Scientist: The target is an OB domain-containing protein with this sequence: MTDSKNSMKRLPAVEKQISTIDSKSDVRVRILGTVIGNDNNSIMIDDGSGKAEVLFESPIEYIKEGQFIRIITRILPTISGFRCQGECIQVLEDFDIKLYKDSRNIISR

The starting binder is a nanobody of 115 residues: QVQLQESGGGLVQAGGSLRLSCAVSGITVSSSVMYWYRQAPGKQRELVAIIFTDGSTLYADSAKGRFTISRDNTKNTVYLQMDNLKPEDTAVYYCNAVNGGGRYWGQGTQVTVSS

Folding the sequences together gives this model.
């Protein structure tokens, strides 16, 4: 029989504006913004407060410039500030011309 | 309170031009990602153009070479210059802003292009 377990083992991502990220205290953050660039394994996101480069281990080819997305990223301190190590991306709004009012472009939220 | 107000729409003959304006209050356009969308009757809303906080721009294929997004930070206003208009450009045009993770919409302005 299955045991009843109520545990959350992942560290939660804290929602942040890019300008408010503190490399000394922030470990994992959730950023909402617009894709300004996608070059190989690097996604540049602009949330209005600032821009952040988020690096992934492999290219994320389905992400296009202009999409509104949510990124979960680790914040890794560096000498000059911090580096964003991307963990996952969720497309919140698709700019493709095939978008309708149906649930295809709002799947998984 | 954030407010986006579009203006400059109207009726124009094919091949003509219009300039849309989006006057913004409550947030600063230079600290926002600004969008133009459009929606024709019975169709899904579609992207037309983006201007990012650094001033760089992105256009939908249907708008490239004909439309130009710009902004005037001193007037806190975003523009869409639309040239060589076609009947398929007929739609309600919406201004939209992303600022600090929030997203705000205008009420739209009607553009009608007659053949």
């Amino acid at each position: 029989m299955t045991d009843s377990k109520n545990s959350m083992k992942r560290l939660p991502a804290v929602e942040k504006q890019i300008s408010t990220i503190d490399s000394k205290s922030d470990v994992r953050v959730r950023i909402l913004g617009t894709v300004i660039g996608n070059d190989n394994n690097s996604i540049m996101i602009d949330d209005g407060s600032g821009k952040a480069e988020v690096l992934f281990e492999s290219p994320i080819e389905y992400i296009k410039e202009g999409q509104f997305i949510r990124i979960i990223t680790r914040i890794l301190p560096t000498i000059s500030g911090f580096r964003c190590q991307g963990e996952c991306i969720q497309v919140l709004e698709d700019f493709d011309i095939k978008l309708y009012k149906d649930s295809r472009n709002i799947i998984s939220r | 309170q954030v407010q986006l107000q579009e203006s400059g729409g109207g009726l124009v003959q094919a091949g003509g031009s219009l300039r849309l304006s989006c006057a913004v209050s409550g947030i600063t356009v230079s600290s926002s990602v600004m969008y133009w969308y459009r929606q024709a009757p019975g169709k899904q809303r579609e992207l037309v153009a983006i201007i990012f906080t650094d001033g760089s721009t992105l256009y939908a294929d249907s708008a490239k070479g004909r439309f130009t997004i710009s902004r005037d930070n001193t007037k806190n206003t975003v523009y869409l210059q639309m040239d060589n208009l076609k009947p398929e450009d007929t739609a309600v045009y919406y201004c939209n802003a992303v600022n600090g993770g929030g997203r705000y919409w205008g009420q739209g302005t009607q553009v009608t292009v007659s053949s």

Numbering runs sequentially along each chain, without an antibody scheme. Where do the two meet?

Colleague: Every structure and outcome here is a computational prediction judged at the interface, not a measurement. The binder's V33 and Y35 in CDR1 and F52 in CDR2 gather around target T34, on a strand. Binder T53 hydrogen bonds to target D46, and binder D54 pairs with target K51. In CDR3, V98 rests on target F68, the G100 backbone bonds to target Q17 and D47, and R103 forms a salt bridge with target E93. Framework residues Y37 and L47 lie against target F95.

Scientist: With that as the baseline, what comes of Y to Q at position 35, F to V at position 52 and S to R at position 56?

Colleague: That candidate is a poorer predicted binder. Its Q35 keeps the hydrogen bond to target T34 but loses the ring's packing. Binder F52 spans target T34, V35, I36 and D46, whereas valine reaches only I36, and the new arginine puts positive charge near target K51. The binder shifts, losing contacts with target F95 and E93. Any of the edits could contribute.

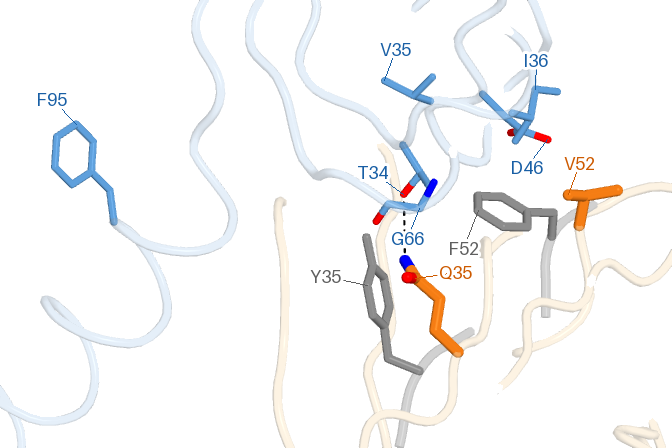
F to V at position 52 and Y to Q at position 35 near target T34, I36 and D46, with old side chains gray, new ones orange and target residues blue. Only one of the repeated predictions is pictured each time, with dashes for its possible hydrogen bonds; the text counts only contacts that most of the models share.

Scientist: What about S to K at position 31 with V to I at position 33?

Colleague: The calculation strongly disfavors the pair and finds no reliable placement for the binder. In the baseline, its S31 only grazes target G48 and S49, while its V33 fits against target T34 and D46. Larger side chains might crowd this part of CDR1, but that is an inference.

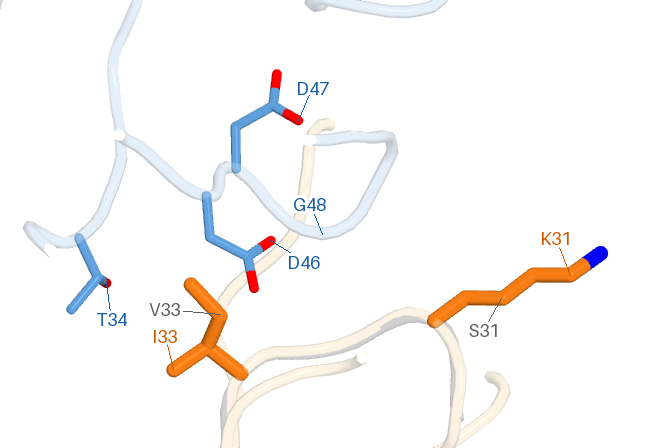
V to I at position 33 and S to K at position 31, overlaid on the baseline pose near target T34, D46 and G48.

Scientist: And S to W at position 31 with R to G at position 103?

Colleague: This comes out far behind in the prediction, with no dependable pose. Glycine cannot supply the arginine's salt bridge to target E93, and tryptophan adds bulk at the edge of the site. Their effects cannot be separated.

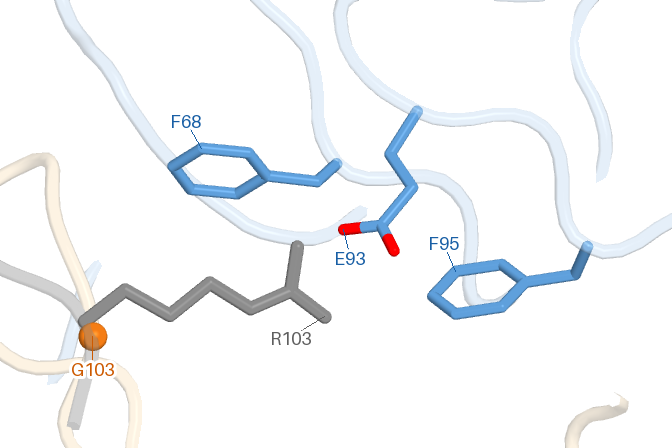
R to G at position 103, overlaid on the baseline pose near target F68, E93 and F95.

Scientist: How does T to S at position 53 fare alone?

Colleague: It is computed to be favorable and enters the baseline. Serine retains the hydroxyl, so this CDR2 residue still bonds to target D46 through both side chain and backbone, and still touches target G48. Dropping the methyl group removes packing against D46, which may let the loop sit more easily, though the contacts show no clear gain.

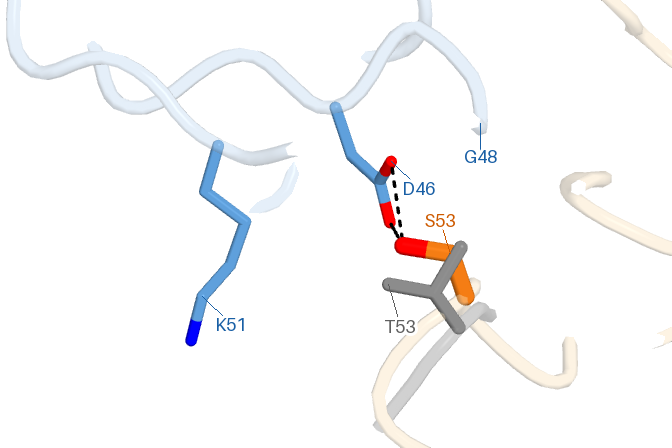
T to S at position 53 beside target D46, G48 and K51.

Scientist: What happens with S to T at position 32, V to E at position 33 and R to D at position 103?

Colleague: The result is a much poorer predicted binder whose pose is unresolved. Baseline S32 only brushes target G48, but V33 lies against target T34 and D46, and R103 now rests on target F68. The new carboxylates would fall near the target's acidic D46 and E93, so repulsion is plausible.

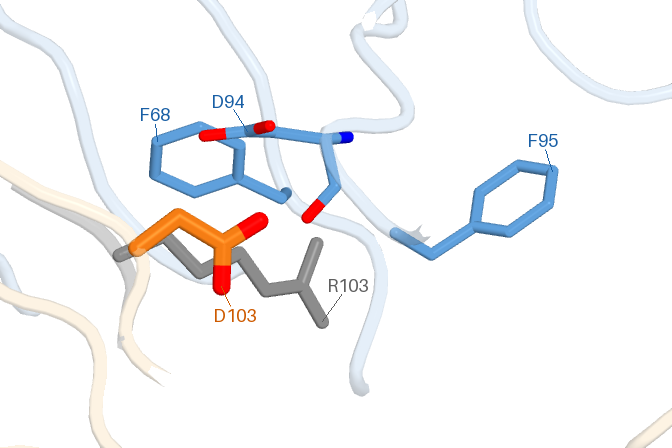
R to D at position 103, overlaid on the baseline pose near target F68, D94 and F95.

Scientist: And F to Y at position 52 with G to F at position 101?

Colleague: The calculation favors this candidate, so both edits join S53 in the baseline. Tyrosine keeps the phenylalanine's packing and adds a hydrogen bond to the backbone of target V35. In CDR3, the new ring lies on target Q17, where glycine only skimmed target L32. As the pose adjusts, binder V98 reaches target G33 and binder D54 stops packing against target K51. Either edit, or both, may supply the gain.

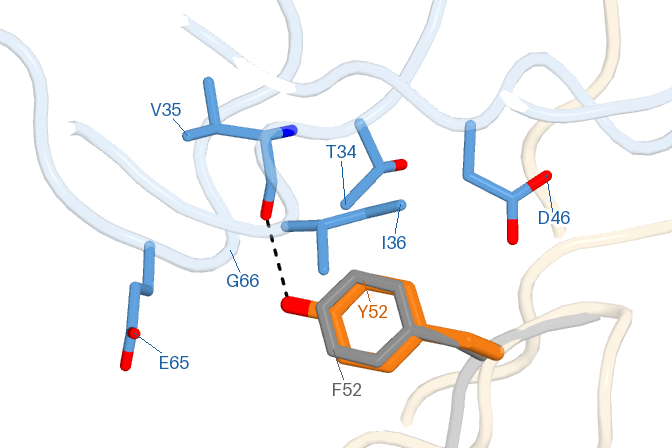
F to Y at position 52 among target T34, V35, I36 and D46.

Scientist: What of S to F at position 31 with N to Y at position 99?

Colleague: It comes out behind in the prediction. Both positions have only glancing contact, around target D47 to S49, and neither ring finds more. The binder moves and its F101 gains target E15 and K16, but its backbone bond from G100 to target D47 disappears, as does its Y35 bond to target G66. Those losses may outweigh the gains.

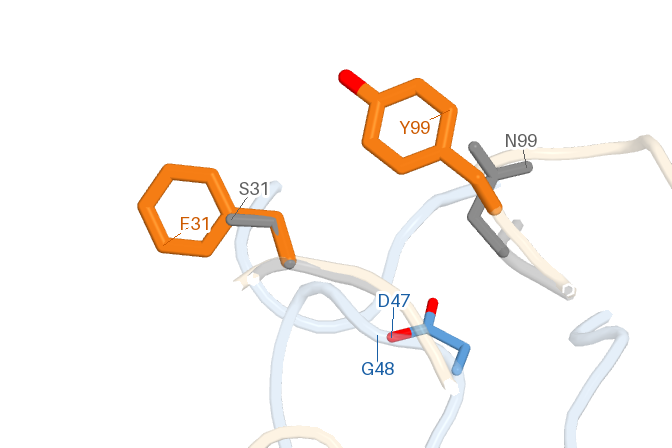
S to F at position 31 and N to Y at position 99 near target D47 and G48, with the old binder overlaid on the new pose.

Scientist: Suppose the only edit is S to T at position 53.

Colleague: That is computed to be strongly unfavorable. Threonine keeps the hydrogen bonds to target D46 and packs against it again, but the pose shifts and binder Y52 loses its own contact with D46. The methyl group may compete with the neighboring ring. New packing of binder L47 against target F95 and L99 evidently does not compensate.

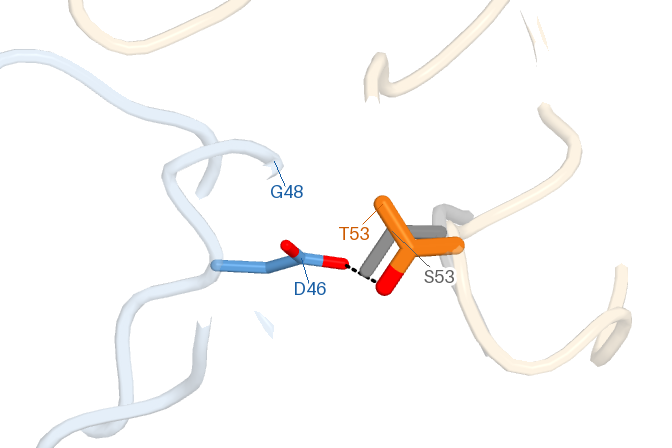
S to T at position 53 near target D46 and G48, with the old binder overlaid on the new pose.

Scientist: How about S to N at position 53 with L to N at position 58?

Colleague: The pair is heavily disfavored by the calculation, and no trustworthy pose emerges. Asparagine may not reproduce the serine's bonding geometry at target D46, and at binder position 58 it replaces a nonpolar surface that lies along target E65.

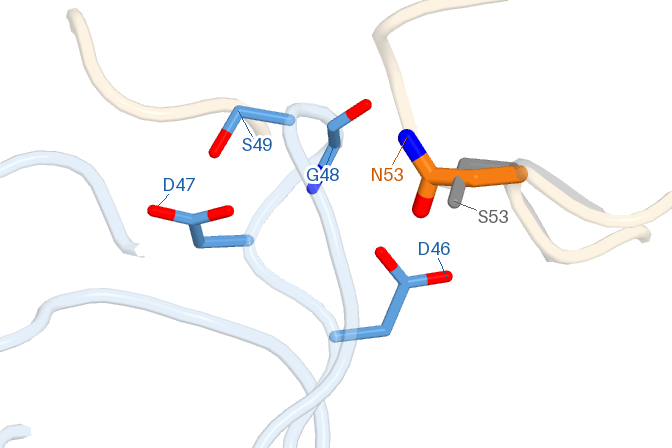
S to N at position 53, overlaid on the baseline pose near target D46 through S49.

Scientist: And V to Y at position 33 with S to G at position 53?

Colleague: This is a far poorer predicted binder, with no settled placement. Tyrosine may be too large for the valine's spot against target T34 and D46, while glycine removes the hydroxyl that bonds to D46.

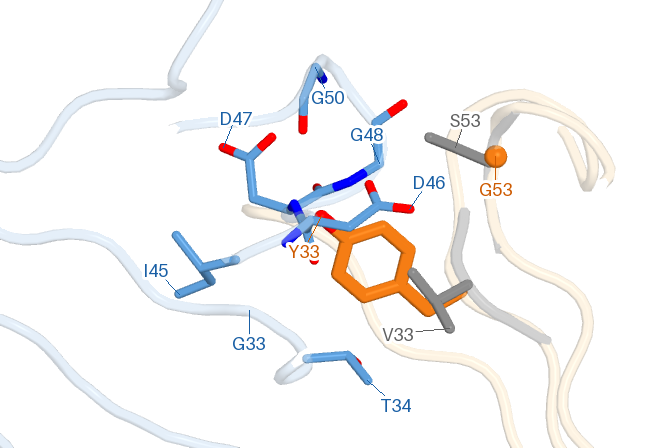
V to Y at position 33 and S to G at position 53, overlaid on the baseline pose near target T34, D46 and G48.

Scientist: What does N to Y at position 99 do by itself?

Colleague: It falls far behind in the prediction. The asparagine lightly touches target L32 and D47, and tyrosine finds no lasting partner. Again the binder shifts, gaining contacts with target E15, K16 and E93 while its G100 loses the backbone bond to target D47 and its V98 leaves target G33. A residue with little direct contact may still matter by shaping its loop.

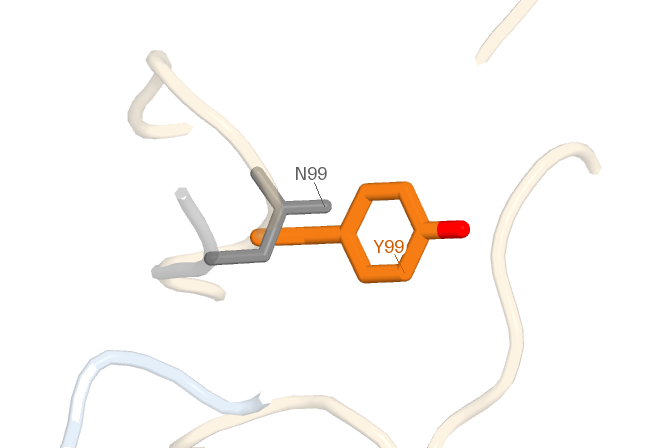
N to Y at position 99, with the old binder overlaid on the new pose and no target residue near enough to draw.

Scientist: And G to Q at position 100?

Colleague: The edit is computed to be very unfavorable, leaving the pose uncertain. Binder G100 bonds backbone to backbone with target D47. Glycine permits close approaches and backbone angles that are difficult for other residues, and this spot may depend on that.

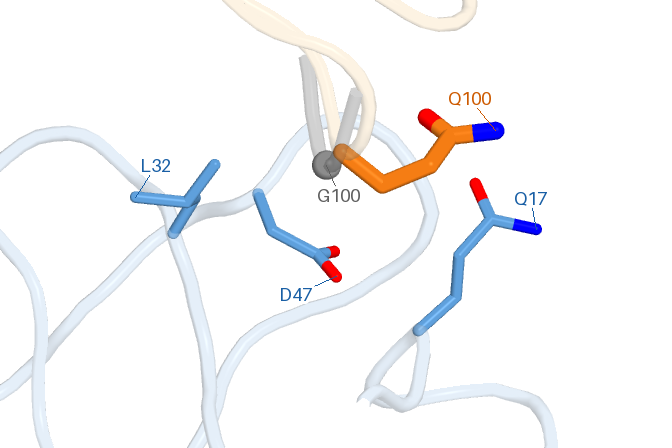
G to Q at position 100, overlaid on the baseline pose near target Q17, L32 and D47.

Scientist: What if S to D at position 53 accompanies G to Q at position 100?

Colleague: The calculation strongly disfavors that too, again without a reliable pose. Besides losing the glycine, the candidate replaces a hydroxyl bonded to target D46 with a carboxylate that would probably repel it.

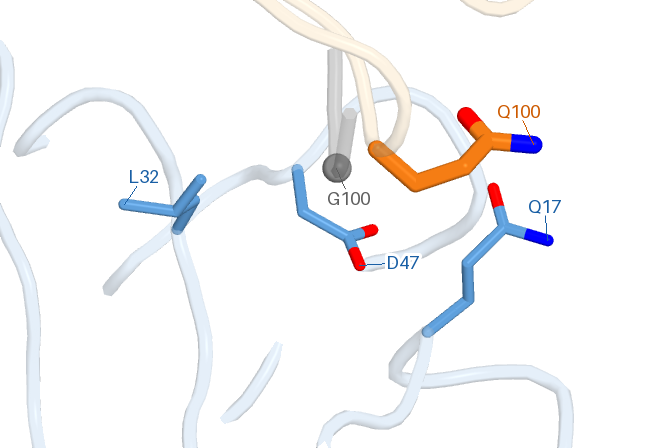
G to Q at position 100 in the paired candidate, overlaid on the baseline pose near target Q17, L32 and D47.

Scientist: Take S to T at position 53, N to Y at position 99 and G to E at position 100.

Colleague: Together they give a much poorer predicted binder, with no pose firm enough to read contacts from. The edits at positions 53 and 99 are each costly alone on this baseline, and glutamate would add negative charge where the glycine meets target D47.

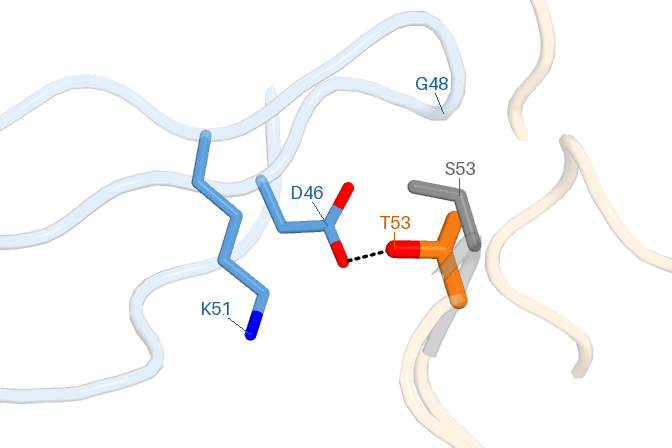
S to T at position 53 beside target D46, G48 and K51.

Scientist: What about V to N at position 33, N to L at position 99 and R to K at position 103?

Colleague: That candidate comes out far behind in the prediction and cannot be placed with confidence. It makes the valine's packing spot on target T34 polar, and removes an asparagine that may shape CDR3. Lysine keeps the arginine's charge but lacks its flat end group, which may suit target F68. No single cause is isolated.

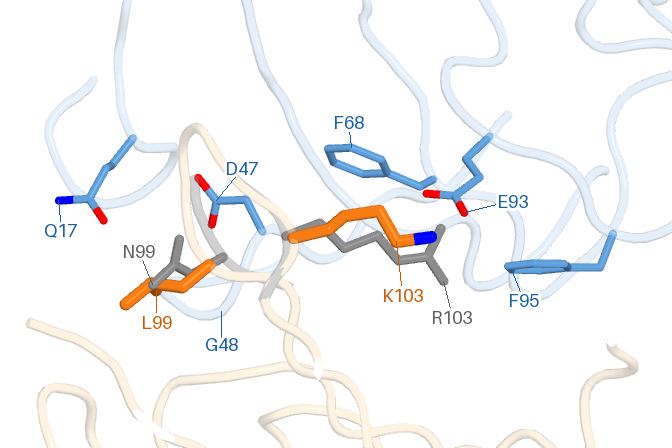
R to K at position 103 and N to L at position 99, overlaid on the baseline pose near target D47, F68 and E93.

Scientist: And N to Y at position 99, G to E at position 100 and F to G at position 101?

Colleague: The set is computed to be highly unfavorable. In a shifted pose, binder E100 lies against target Q17 but lacks the backbone bond to target D47. Binder position 101 gives up its ring contact with target Q17, and the tyrosine holds nothing steadily. CDR3 appears to lose its close fit.

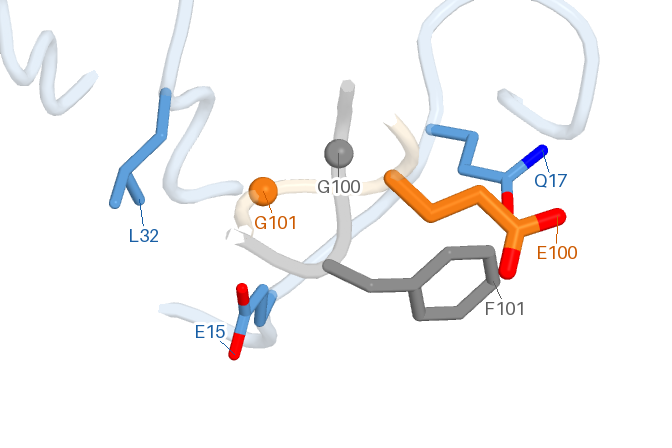
G to E at position 100 and F to G at position 101 near target E15, Q17 and L32, with the old binder overlaid on the new pose.

Scientist: How do S to A at position 32, V to I at position 33 and Y to L at position 52 fare?

Colleague: They are strongly disfavored by the calculation. Alanine still only grazes target G48, and isoleucine adds packing there, but leucine retains just target I36 from the tyrosine's broad footprint. The binder moves, weakening the hold of its Y35 and I50 around target T34 and G66, while gaining hydrogen bonds to target Y100. Losing the ring is a plausible cause, though the other edits could contribute.

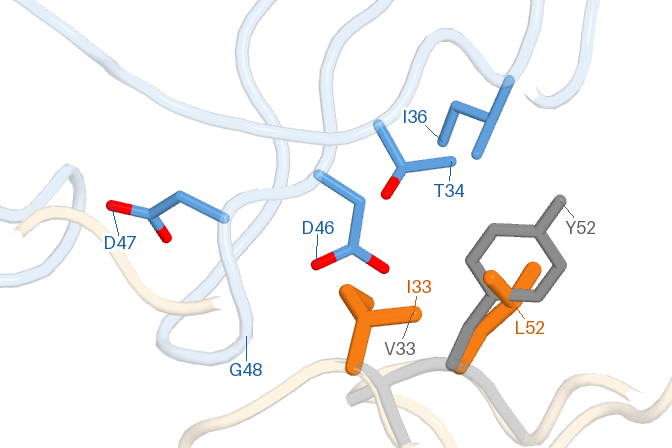
Y to L at position 52 and V to I at position 33 near target T34, I36 and D46, with the old binder overlaid on the new pose.

Scientist: What comes of Y to F at position 52, S to T at position 53 and V to G at position 98?

Colleague: This is a better predicted binder and becomes the baseline. Its F52 gives up target V35 and D46, keeps T34 and I36, and reaches E65 and G66. Its T53 bonds to and packs against target D46 without the backbone bond, and its G98 nearly lets go of target F68. The pose changes, costing the salt bridge to target K51 but bringing binder L47 onto target F95 and L99, and binder L58 onto L99. Since threonine alone is strongly disfavored on the previous baseline, its effect seems to depend on the accompanying edits. Removing the valine may allow the new seating, but no candidate tests that alone.

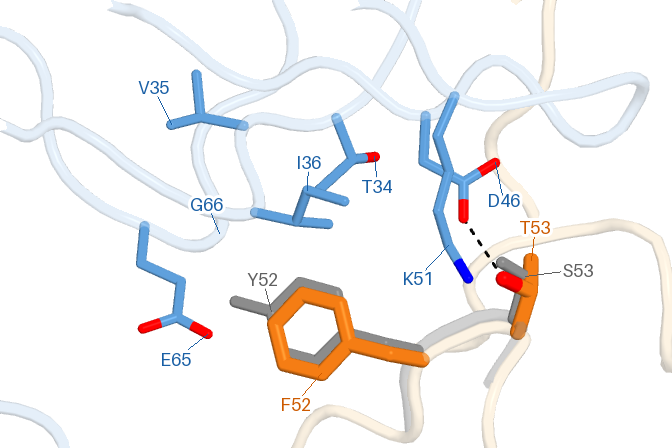
Y to F at position 52 and S to T at position 53 near target T34, I36, D46 and E65, with the old binder overlaid on the new pose.

Scientist: And G to K at position 100?

Colleague: It comes out far behind in the prediction. Lysine keeps the backbone bond to target D47 and packs against target Q17 and D47, but binder F101 loses its contact with Q17. Although the charge suits the nearby aspartate, the side chain may displace the neighboring ring.

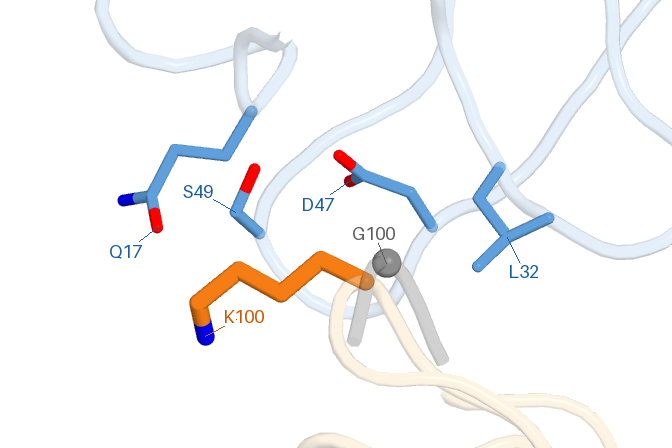
G to K at position 100 beside target Q17, L32, D47 and S49.

Scientist: Which design stands best overall?

Colleague: The current baseline, a far better predicted binder than the start, with a confidently modelled interface. Positions 52 and 53 are back to their starting residues, so the net edits are V to G at position 98 and G to F at position 101. Its sequence is: QVQLQESGGGLVQAGGSLRLSCAVSGITVSSSVMYWYRQAPGKQRELVAIIFTDGSTLYADSAKGRFTISRDNTKNTVYLQMDNLKPEDTAVYYCNAGNGFGRYWGQGTQVTVSS

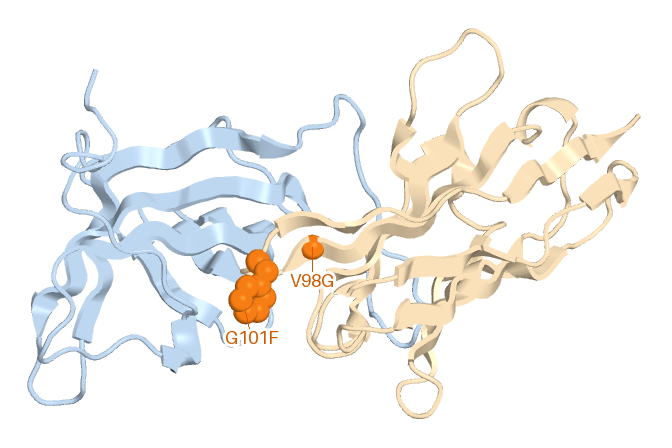
The whole final complex, with the target pale blue, the binder pale orange and side chains that differ from the start as orange spheres.

Scientist: So what does this target want from a binder?

Colleague: Around target T34 and I36, the predictions favor a binder with compact V33, hydrogen-bonding Y35 and an aromatic ring at position 52. Target D46 is best met by a small hydroxyl residue at binder position 53, serine or threonine depending on the other residues. In CDR3, they favor N99, glycine at position 100 against the backbone of target D47, F101 on target Q17, and R103 by target F68 and E93. Binder G98 and F101 are each favored as part of a combination.

The best model also covers the target's loop from F95 to R104. Binder L47 and L58 give nonpolar contact to target L99, the binder's Y59, D61 and K64 meet target Y100, and its G65 backbone bonds to target D102 and R104.

The predictions argue most directly against adding a side chain at binder position 100 or tyrosine at position 99. Less certainly, because those edits come in groups, they disfavor replacing binder V33 or R103, adding bulk at position 31, removing the ring at position 52, and putting acidic side chains near target D46, D47 or E93.